Client: The target is a malic enzyme NAD-binding domain-containing protein.

Target sequence: MAPSFGAINLEDIAAPKCFEIEERLKTECDIPVFHDDQHGTAVVTLAGLINAAKVVGKQLSSCKVVLIGAGAAGTAIAKLLRQYGIGTLYAVDSRGIISNDRTDLNAEKTALMDYLDTNVSGTLDDAITGADIFIGVSKPGLLTPEMIAKMNADPIVFALANPTPEIMPDLAKQAGVAVMATGRSDFPNQVNNAIAFPGIFRGALDNGIKKITDEHKLAAAIAIAGLVAEPTADEVIPAVFDERLVPTIAAVIV

Starting minibinder sequence: MFKYLIYLYQNYPDEYLIEAVEEIIEELKEEYKETKDPEERKKAKYYTKVNEDILETLKEKANQ

Here is the predicted structure of the unmutated complex.
Amino acid sequence: MAPSFGAINLEDIAAPKCFEIEERLKTECDIPVFHDDQHGTAVVTLAGLINAAKVVGKQLSSCKVVLIGAGAAGTAIAKLLRQYGIGTLYAVDSRGIISNDRTDLNAEKTALMDYLDTNVSGTLDDAITGADIFIGVSKPGLLTPEMIAKMNADPIVFALANPTPEIMPDLAKQAGVAVMATGRSDFPNQVNNAIAFPGIFRGALDNGIKKITDEHKLAAAIAIAGLVAEPTADEVIPAVFDERLVPTIAAVIV
Amino acid sequence: MFKYLIYLYQNYPDEYLIEAVEEIIEELKEEYKETKDPEERKKAKYYTKVNEDILETLKEKANQ
């Protein structure tokens, strides 16, 4: 009945050994291998934005958001932000704003449009002008100080490209960014799916939840944000190993 | 790790998940002893505790 044990993906801990276990599980159990952690990134991104907006005195429902990166991570972020009730959301790819007059979109980008404001066309420069929030899941160096200068006052930048973000935190702060976040552990405000997933799993187990829904993800983001009682520019999300994360998140996976 | 545990929880009998969690704990404890990187040691210790709490719950359910 049960296949041979010893085949669990441990990529988060010890990649070479975890890879061997993963390969055995594929062979023996015909189980799809999970490499995509993009839903956790979306949860933590929303949690950080909830608090970043508080730091700068803005309402997310009135913010203009520019998202760079239309892959799995970008889609997960866009979907969750729309469900939360973000104001205006534009996504940008290498050819510009993803708008309803584009004829070159693949199926993934076409599906993404359900979550976007699509009636405006133009370049990344057009999108960033007057934007409150930049979210990048793309490539290094894409965001420049000149672009930040065109953003609205007290701009928020979540530059999540790894290992090198779209702009380095020191340069972003010199350019006037009010709240800066990256995926890097060596800078404040690390957006890391490890903030979200242990508590989500604990809650699923505790409460008999077999399917993690969009409502669960939204509740998790709000719960994570709530752990930071007094947000500052350098703390909009808890540290990765904050012991409050697991029980707090688990409690909302009902 | 936890995305994978969620997948097992959703799709397989609990003894599969118990064995997986037991193995993860064993590997985490070994990493804790062997690693020279303070961050990897902290990570291993943290996830050992999280998984031990999970295992306790799974074993209690199995005895019901």

Consultant: All structures and binding effects here are computed rather than measured, so they may be mistaken.

Client: The first round edits the binder with Y12H+E27M. Tyr12, in a loop, has no steady target contact, and Glu27 in helix 2 only grazes the target's Lys17. What happens?

Consultant: Predicted binding is much weaker, and the starting design stays the incumbent. The variant cannot be placed reliably on the target, and the sparse contacts of the old residues do not explain why.

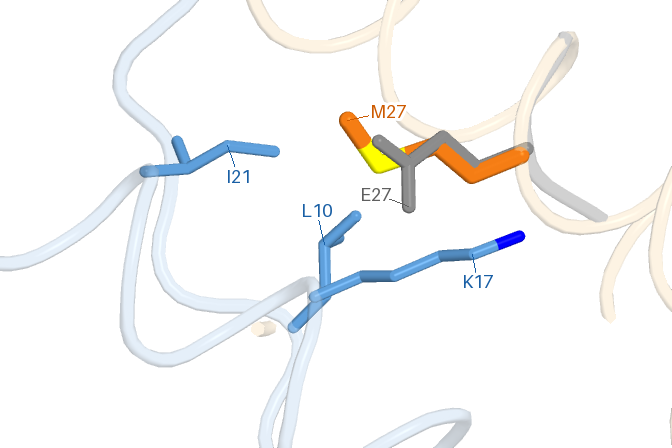
E27M is shown near target Leu10, Lys17 and Ile21, with the old side chain gray, the new one orange and target residues blue. These views use one predicted model apiece and draw its polar contacts as dashes; some don't hold up in repeat predictions, and the text doesn't count them.

Client: What about I6F+Q10F in helix 1? Ile6 rests on the target's Phe197 and Phe201, while Gln10 hydrogen-bonds to the backbone of target Lys210.

Consultant: This ranks far better and becomes the incumbent. Phe6 keeps both aromatic partners and also reaches target Ile200 and Ile212. Phe10 trades the hydrogen bond for packing against Lys210 and Ile212. The binder shifts, drawing its Lys3 off target Phe197 and its Tyr16 off target Pro3. The rings probably cover this hydrophobic patch more fully, though their separate contributions are unclear.

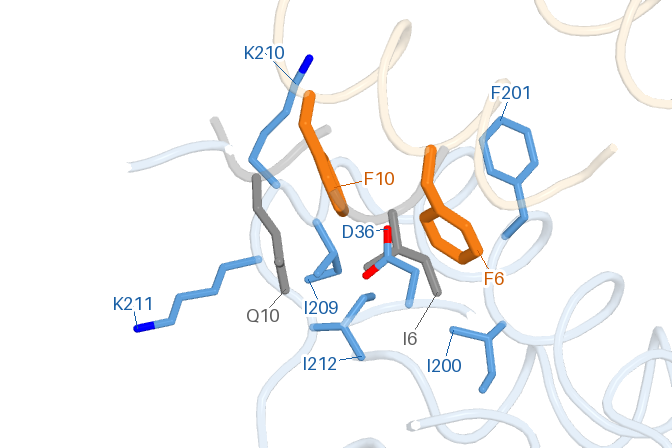
I6F+Q10F is shown with target Ile200, Phe201, Lys210 and Ile212.

Client: Then F6M replaces the ring that touches target Phe197, Ile200, Phe201 and Ile212. How does methionine compare?

Consultant: It is predicted to bind worse, so Phe6 stays. Met6 holds Phe197 and Phe201 but loses both isoleucines, while binder Lys3 regains Phe197 in a shifted pose. Isoleucine had the same limited reach here, which suggests that a broad ring fills the site better than either aliphatic chain.

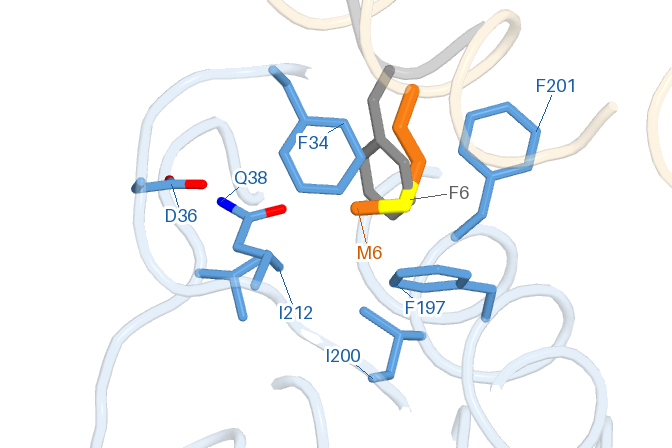
F6M is shown among target Phe197, Ile200, Phe201 and Ile212.

Client: Binder Asn11, in helix 1, has no consistent partner on the target. What does N11I do?

Consultant: The edit is predicted to be very damaging and is dropped. Ile11 meets target Leu25 and the binder moves, so an added hydrophobic contact is no guarantee of improvement. A side chain that branches close to the backbone may suit this helix end less well than asparagine.

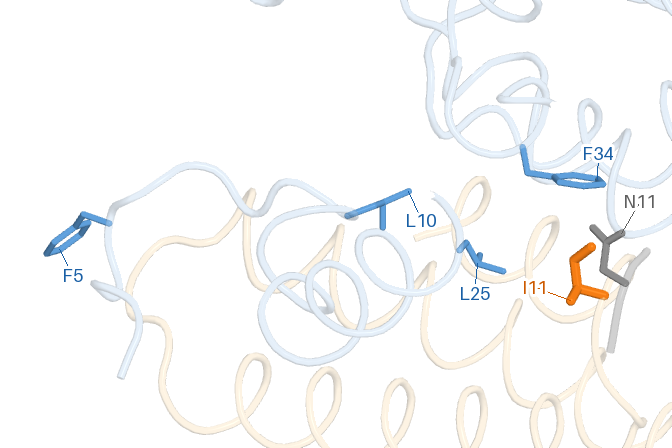
N11I appears with target Phe5, Leu10, Leu25 and Phe34.

Client: Next is Y46R+I54K in helix 3. Tyr46 lies against target Phe241, and Ile54 against target Phe201 and Leu205.

Consultant: That pair ranks far worse than the incumbent, with no dependable bound arrangement. Both edits put a positive charge where a side chain covered nonpolar surface. The cost of burying charge is a likely cause, but either edit could be responsible.

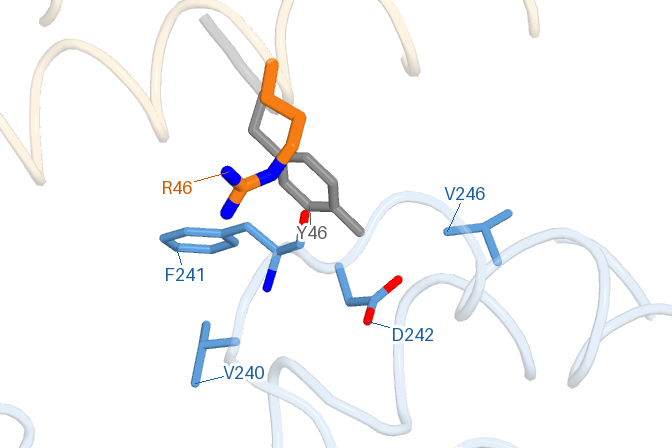
Y46R is shown beside target Val240, Phe241, Asp242 and Val246.

Client: How does F2V+K3Q fare? In helix 1, Phe2 sits on the target's Phe197, Pro198 and Phe201, and Lys3 now just brushes target Cys29, Ile31 and Asp36.

Consultant: Predicted binding is far weaker, and neither edit is kept. No clear docking emerges. Valine is probably too small to span the surface that Phe2 covers, although a contribution from K3Q cannot be excluded.

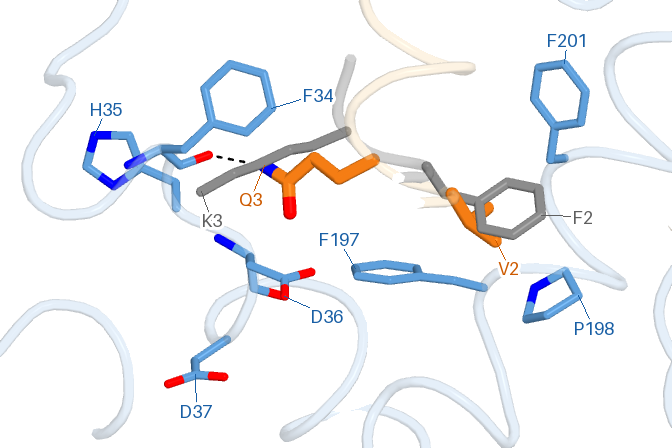
F2V+K3Q is drawn with target Asp36, Phe197, Pro198 and Phe201.

Client: And E23L+L58I? Glu23 in helix 2 makes glancing contact with target Cys18, and Leu58 in helix 3 leans on target Leu205.

Consultant: The variant is predicted to bind much worse, so the incumbent stands. The pose changes, yet Leu23 still skims Cys18 and Ile58 still meets Leu205. These contacts do not account for the loss.

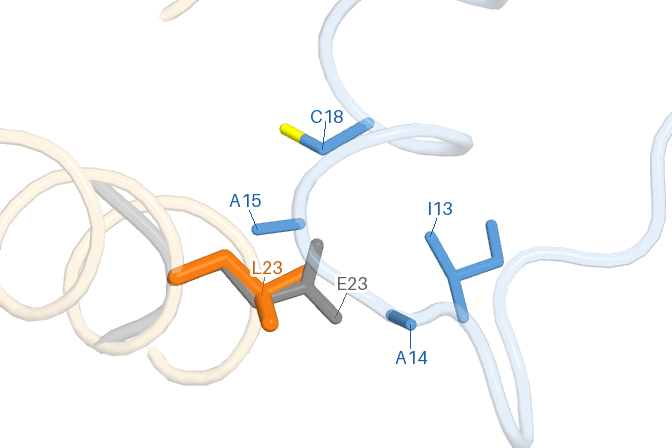
E23L is shown near target Ile13, Ala14, Ala15 and Cys18.

Client: L5M changes a helix 1 leucine that touches target Phe201. What is the prediction?

Consultant: It ranks far worse, and Leu5 is retained. The variant has no well-defined position on the target. Both residues are hydrophobic, so shape may be what matters: branched leucine could brace Phe201 and the binder's own helices better than flexible methionine.

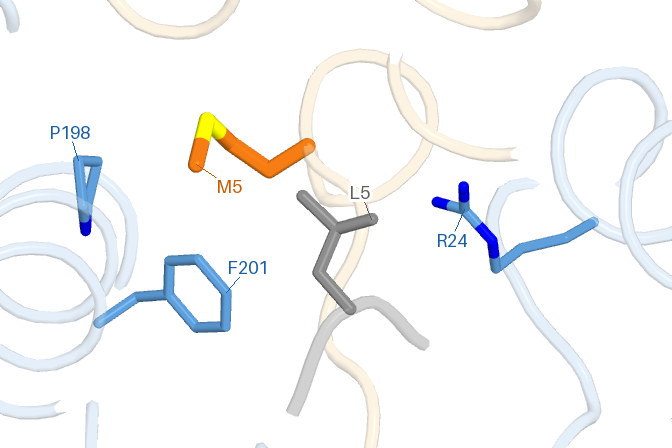
L5M appears alongside target Arg24, Pro198 and Phe201.

Client: What of K3Q+F10P? Binder Lys3 lightly touches target Cys29, Ile31 and Asp36, while binder Phe10 lies against target Lys210 and Ile212.

Consultant: Together they are predicted to be highly damaging, leaving no trustworthy pose, and both are discarded. Proline removes the aromatic ring and lacks the backbone hydrogen that a helix uses for bonding, making it a plausible cause. Still, K3Q is present in both this pair and F2V+K3Q, so it cannot be assumed harmless.

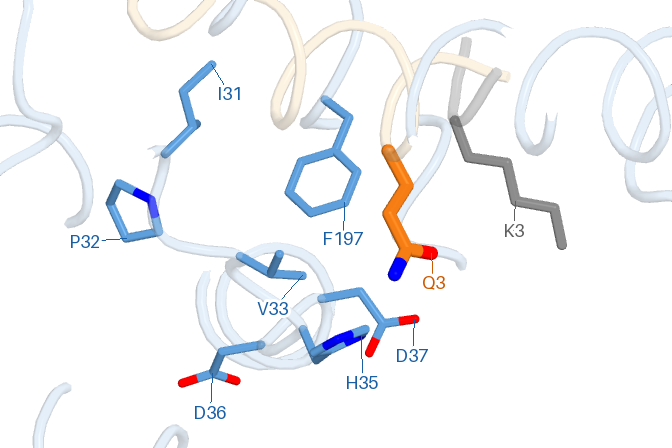
K3Q is shown with target Ile31, Asp36 and Phe197.

Client: The next round is N11V+Y16W. Asn11 lacks a stable target contact, and Tyr16 in helix 2 now rests on target Lys17.

Consultant: Predicted binding is much weaker than the incumbent's. Val11 reaches target Leu25, while Trp16 finds no lasting partner. As the binder moves, its Tyr4 picks up target Ile8, but its Phe6 loses target Phe197 and its Phe10 loses target Ile212. The echo of N11I suggests that branching at position 11 is unfavorable, though Trp16 may share the blame.

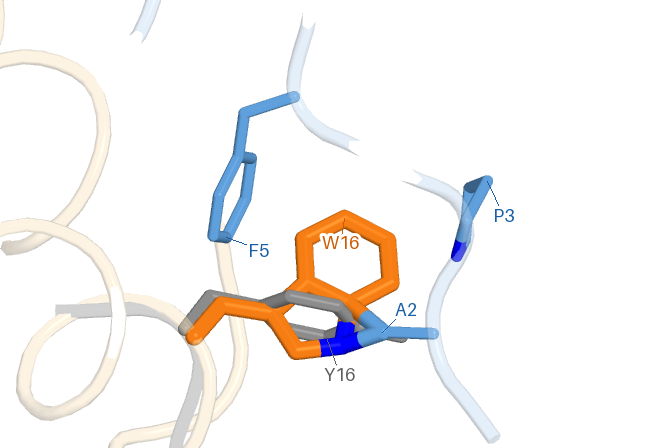
Y16W is drawn near target Ala2, Pro3 and Phe5.

Client: What happens with Y9R? Tyr9 in helix 1 nestles among target Phe201, Ala204, Leu205 and Lys210. It hydrogen-bonds to the backbone of target Ala204 and Ile209, and its own backbone bonds to Lys210.

Consultant: Arginine is predicted to bind far worse, so Tyr9 remains. Arg9 keeps the bonds to Ala204 and Ile209 but packs only against Phe201, and it brings a positive charge close to Lys210. In the altered pose, binder Glu23 gains target Lys17 and binder Phe6 loses target Phe197. Lost packing and charge repulsion probably outweigh the preserved hydrogen bonds.

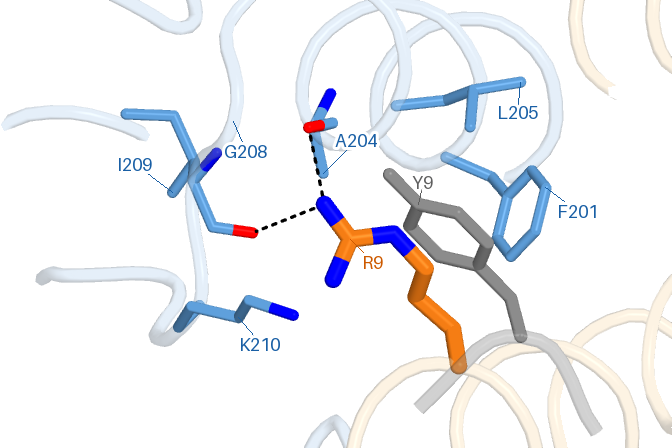
Y9R is shown among target Phe201, Ala204, Leu205, Ile209 and Lys210.

Client: And L58Q, at the binder leucine that leans on target Leu205?

Consultant: It ranks much worse and is set aside. Gln58 hardly reaches Leu205. The binder repositions so that its Leu17 meets Leu205, while its Thr57 leaves that residue and its Phe10 leaves target Ile212. A polar amide seems a poor cover for Leu205, and the earlier pair containing L58I hints that shape could matter too.

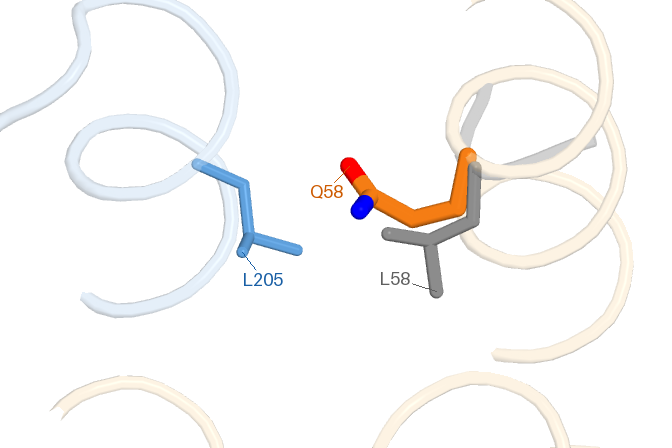
L58Q is shown next to target Leu205.

Client: How about K43A+V50I in helix 3? Lys43 lies on target Phe241, and Val50 only just reaches target Pro198 and Val246.

Consultant: Predicted binding is stronger, and both edits join I6F+Q10F in the incumbent. Ala43 still touches Phe241, and Ile50 now sits against Val246. The pose adjusts, bringing binder Leu8 and Tyr12 onto target Leu25. Isoleucine may fill a gap, while alanine may keep its contact without a long charged chain, but this round does not separate the two.

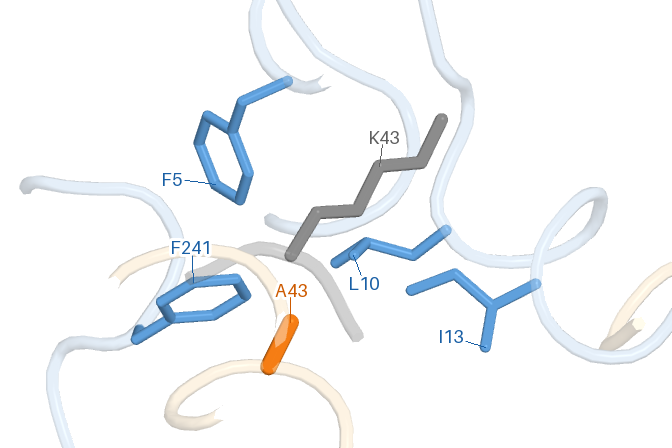
K43A appears with target Phe5, Leu10, Ile13 and Phe241.

Client: Consider Y4W+Y46R. Tyr4 in helix 1 contacts target Cys18, and binder Tyr46 covers target Phe241.

Consultant: The combination is predicted to be severely damaging and is not carried forward. No reliable placement is found. Both variants containing Y46R behave this way, suggesting that Phe241 favors an aromatic neighbor at position 46. That edit is not isolated, however, and bulky Trp4 could also interfere.

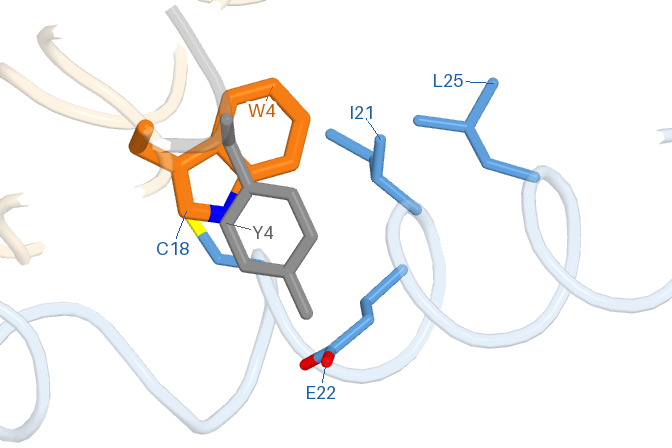
Y4W is shown facing target Cys18, Ile21, Glu22 and Leu25.

Client: What does F10Y+Y47L give? Binder Phe10 touches target Lys210 and Ile212, and Tyr47 in helix 3 touches target Phe241.

Consultant: It is predicted to bind worse, leaving the incumbent unchanged. Tyr10 keeps Lys210 but loses Ile212, and Leu47 has no steady contact. The binder's Ile50 and Thr57 gain packing on target Pro198 and Arg202, respectively, while its Phe6, Tyr7 and Leu8 slip off target Phe197, Cys29 and Leu25. The added hydroxyl may fit poorly near Ile212, or leucine may be too short to reach Phe241.

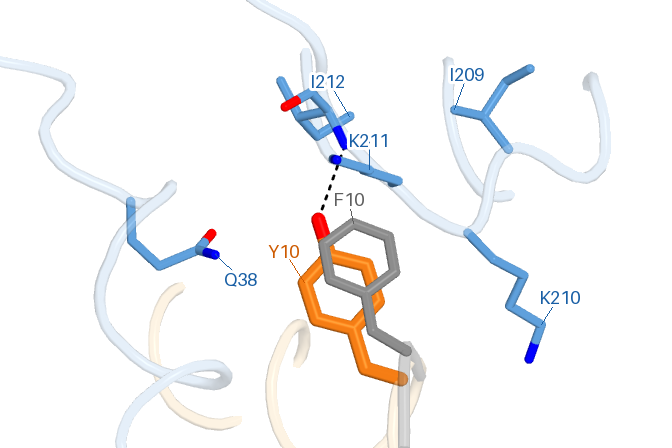
F10Y is drawn with target Gln38, Lys210 and Ile212.

Client: And Y4E, replacing the binder tyrosine that rests on target Cys18?

Consultant: This edit is predicted to be advantageous and enters the incumbent. Glu4 still contacts Cys18. With a shift in pose, binder Ile50 gains target Pro198, while binder Tyr7 and Leu8 lose target Cys29 and Leu25, and binder Tyr9 loses its bond to target Ile209. The contacts give no clear explanation, though a smaller side chain may let the binder seat better.

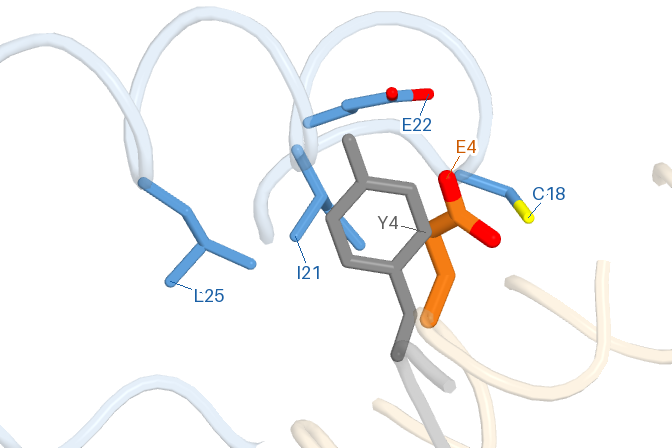
Y4E is shown facing target Cys18, Ile21, Glu22 and Leu25.

Client: Which design ranks best overall?

Consultant: The one carrying Y4E+I6F+Q10F+K43A+V50I. It ranks far better than the start, and its interface is predicted with confidence.

Its sequence: MFKELFYLYFNYPDEYLIEAVEEIIEELKEEYKETKDPEERKAAKYYTKINEDILETLKEKANQ

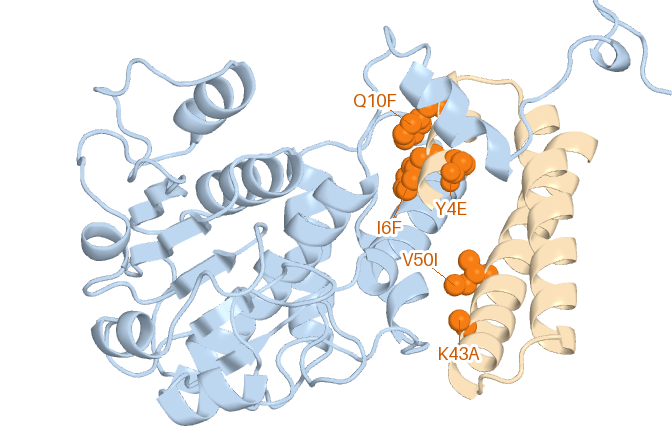
The whole complex shows the target in pale blue and the binder in pale orange, with side chains that differ from the start as orange spheres.

Client: So what does this target want from a binder?

Consultant: The predictions favor close hydrophobic coverage of the target's Phe197, Ile200, Phe201, Leu205 and Ile212. On binder helix 1, that means phenylalanine at positions 2, 6 and 10, leucine at 5, and tyrosine at 9, which combines packing with a hydrogen bond to the backbone of target Ala204. Single edits support Leu5, Phe6 and Tyr9 most directly, and favor glutamate over tyrosine at position 4.

On helix 3, they favor Ile54 and Leu58 against target Leu205, Ile50 against target Pro198 and Val246, and Ala43, Tyr46 and Tyr47 around target Phe241. Apart from Leu58, that evidence comes from paired edits. Binder Asp53 and Thr57 add modelled hydrogen bonds to target Arg202, though no round varies them.

The predictions argue against charged or polar replacements on these nonpolar surfaces, arginine beside target Lys210, proline within helix 1, and isoleucine or valine at binder position 11. Even a swap between hydrophobic residues can weaken predicted binding, so shape deserves as much care as polarity.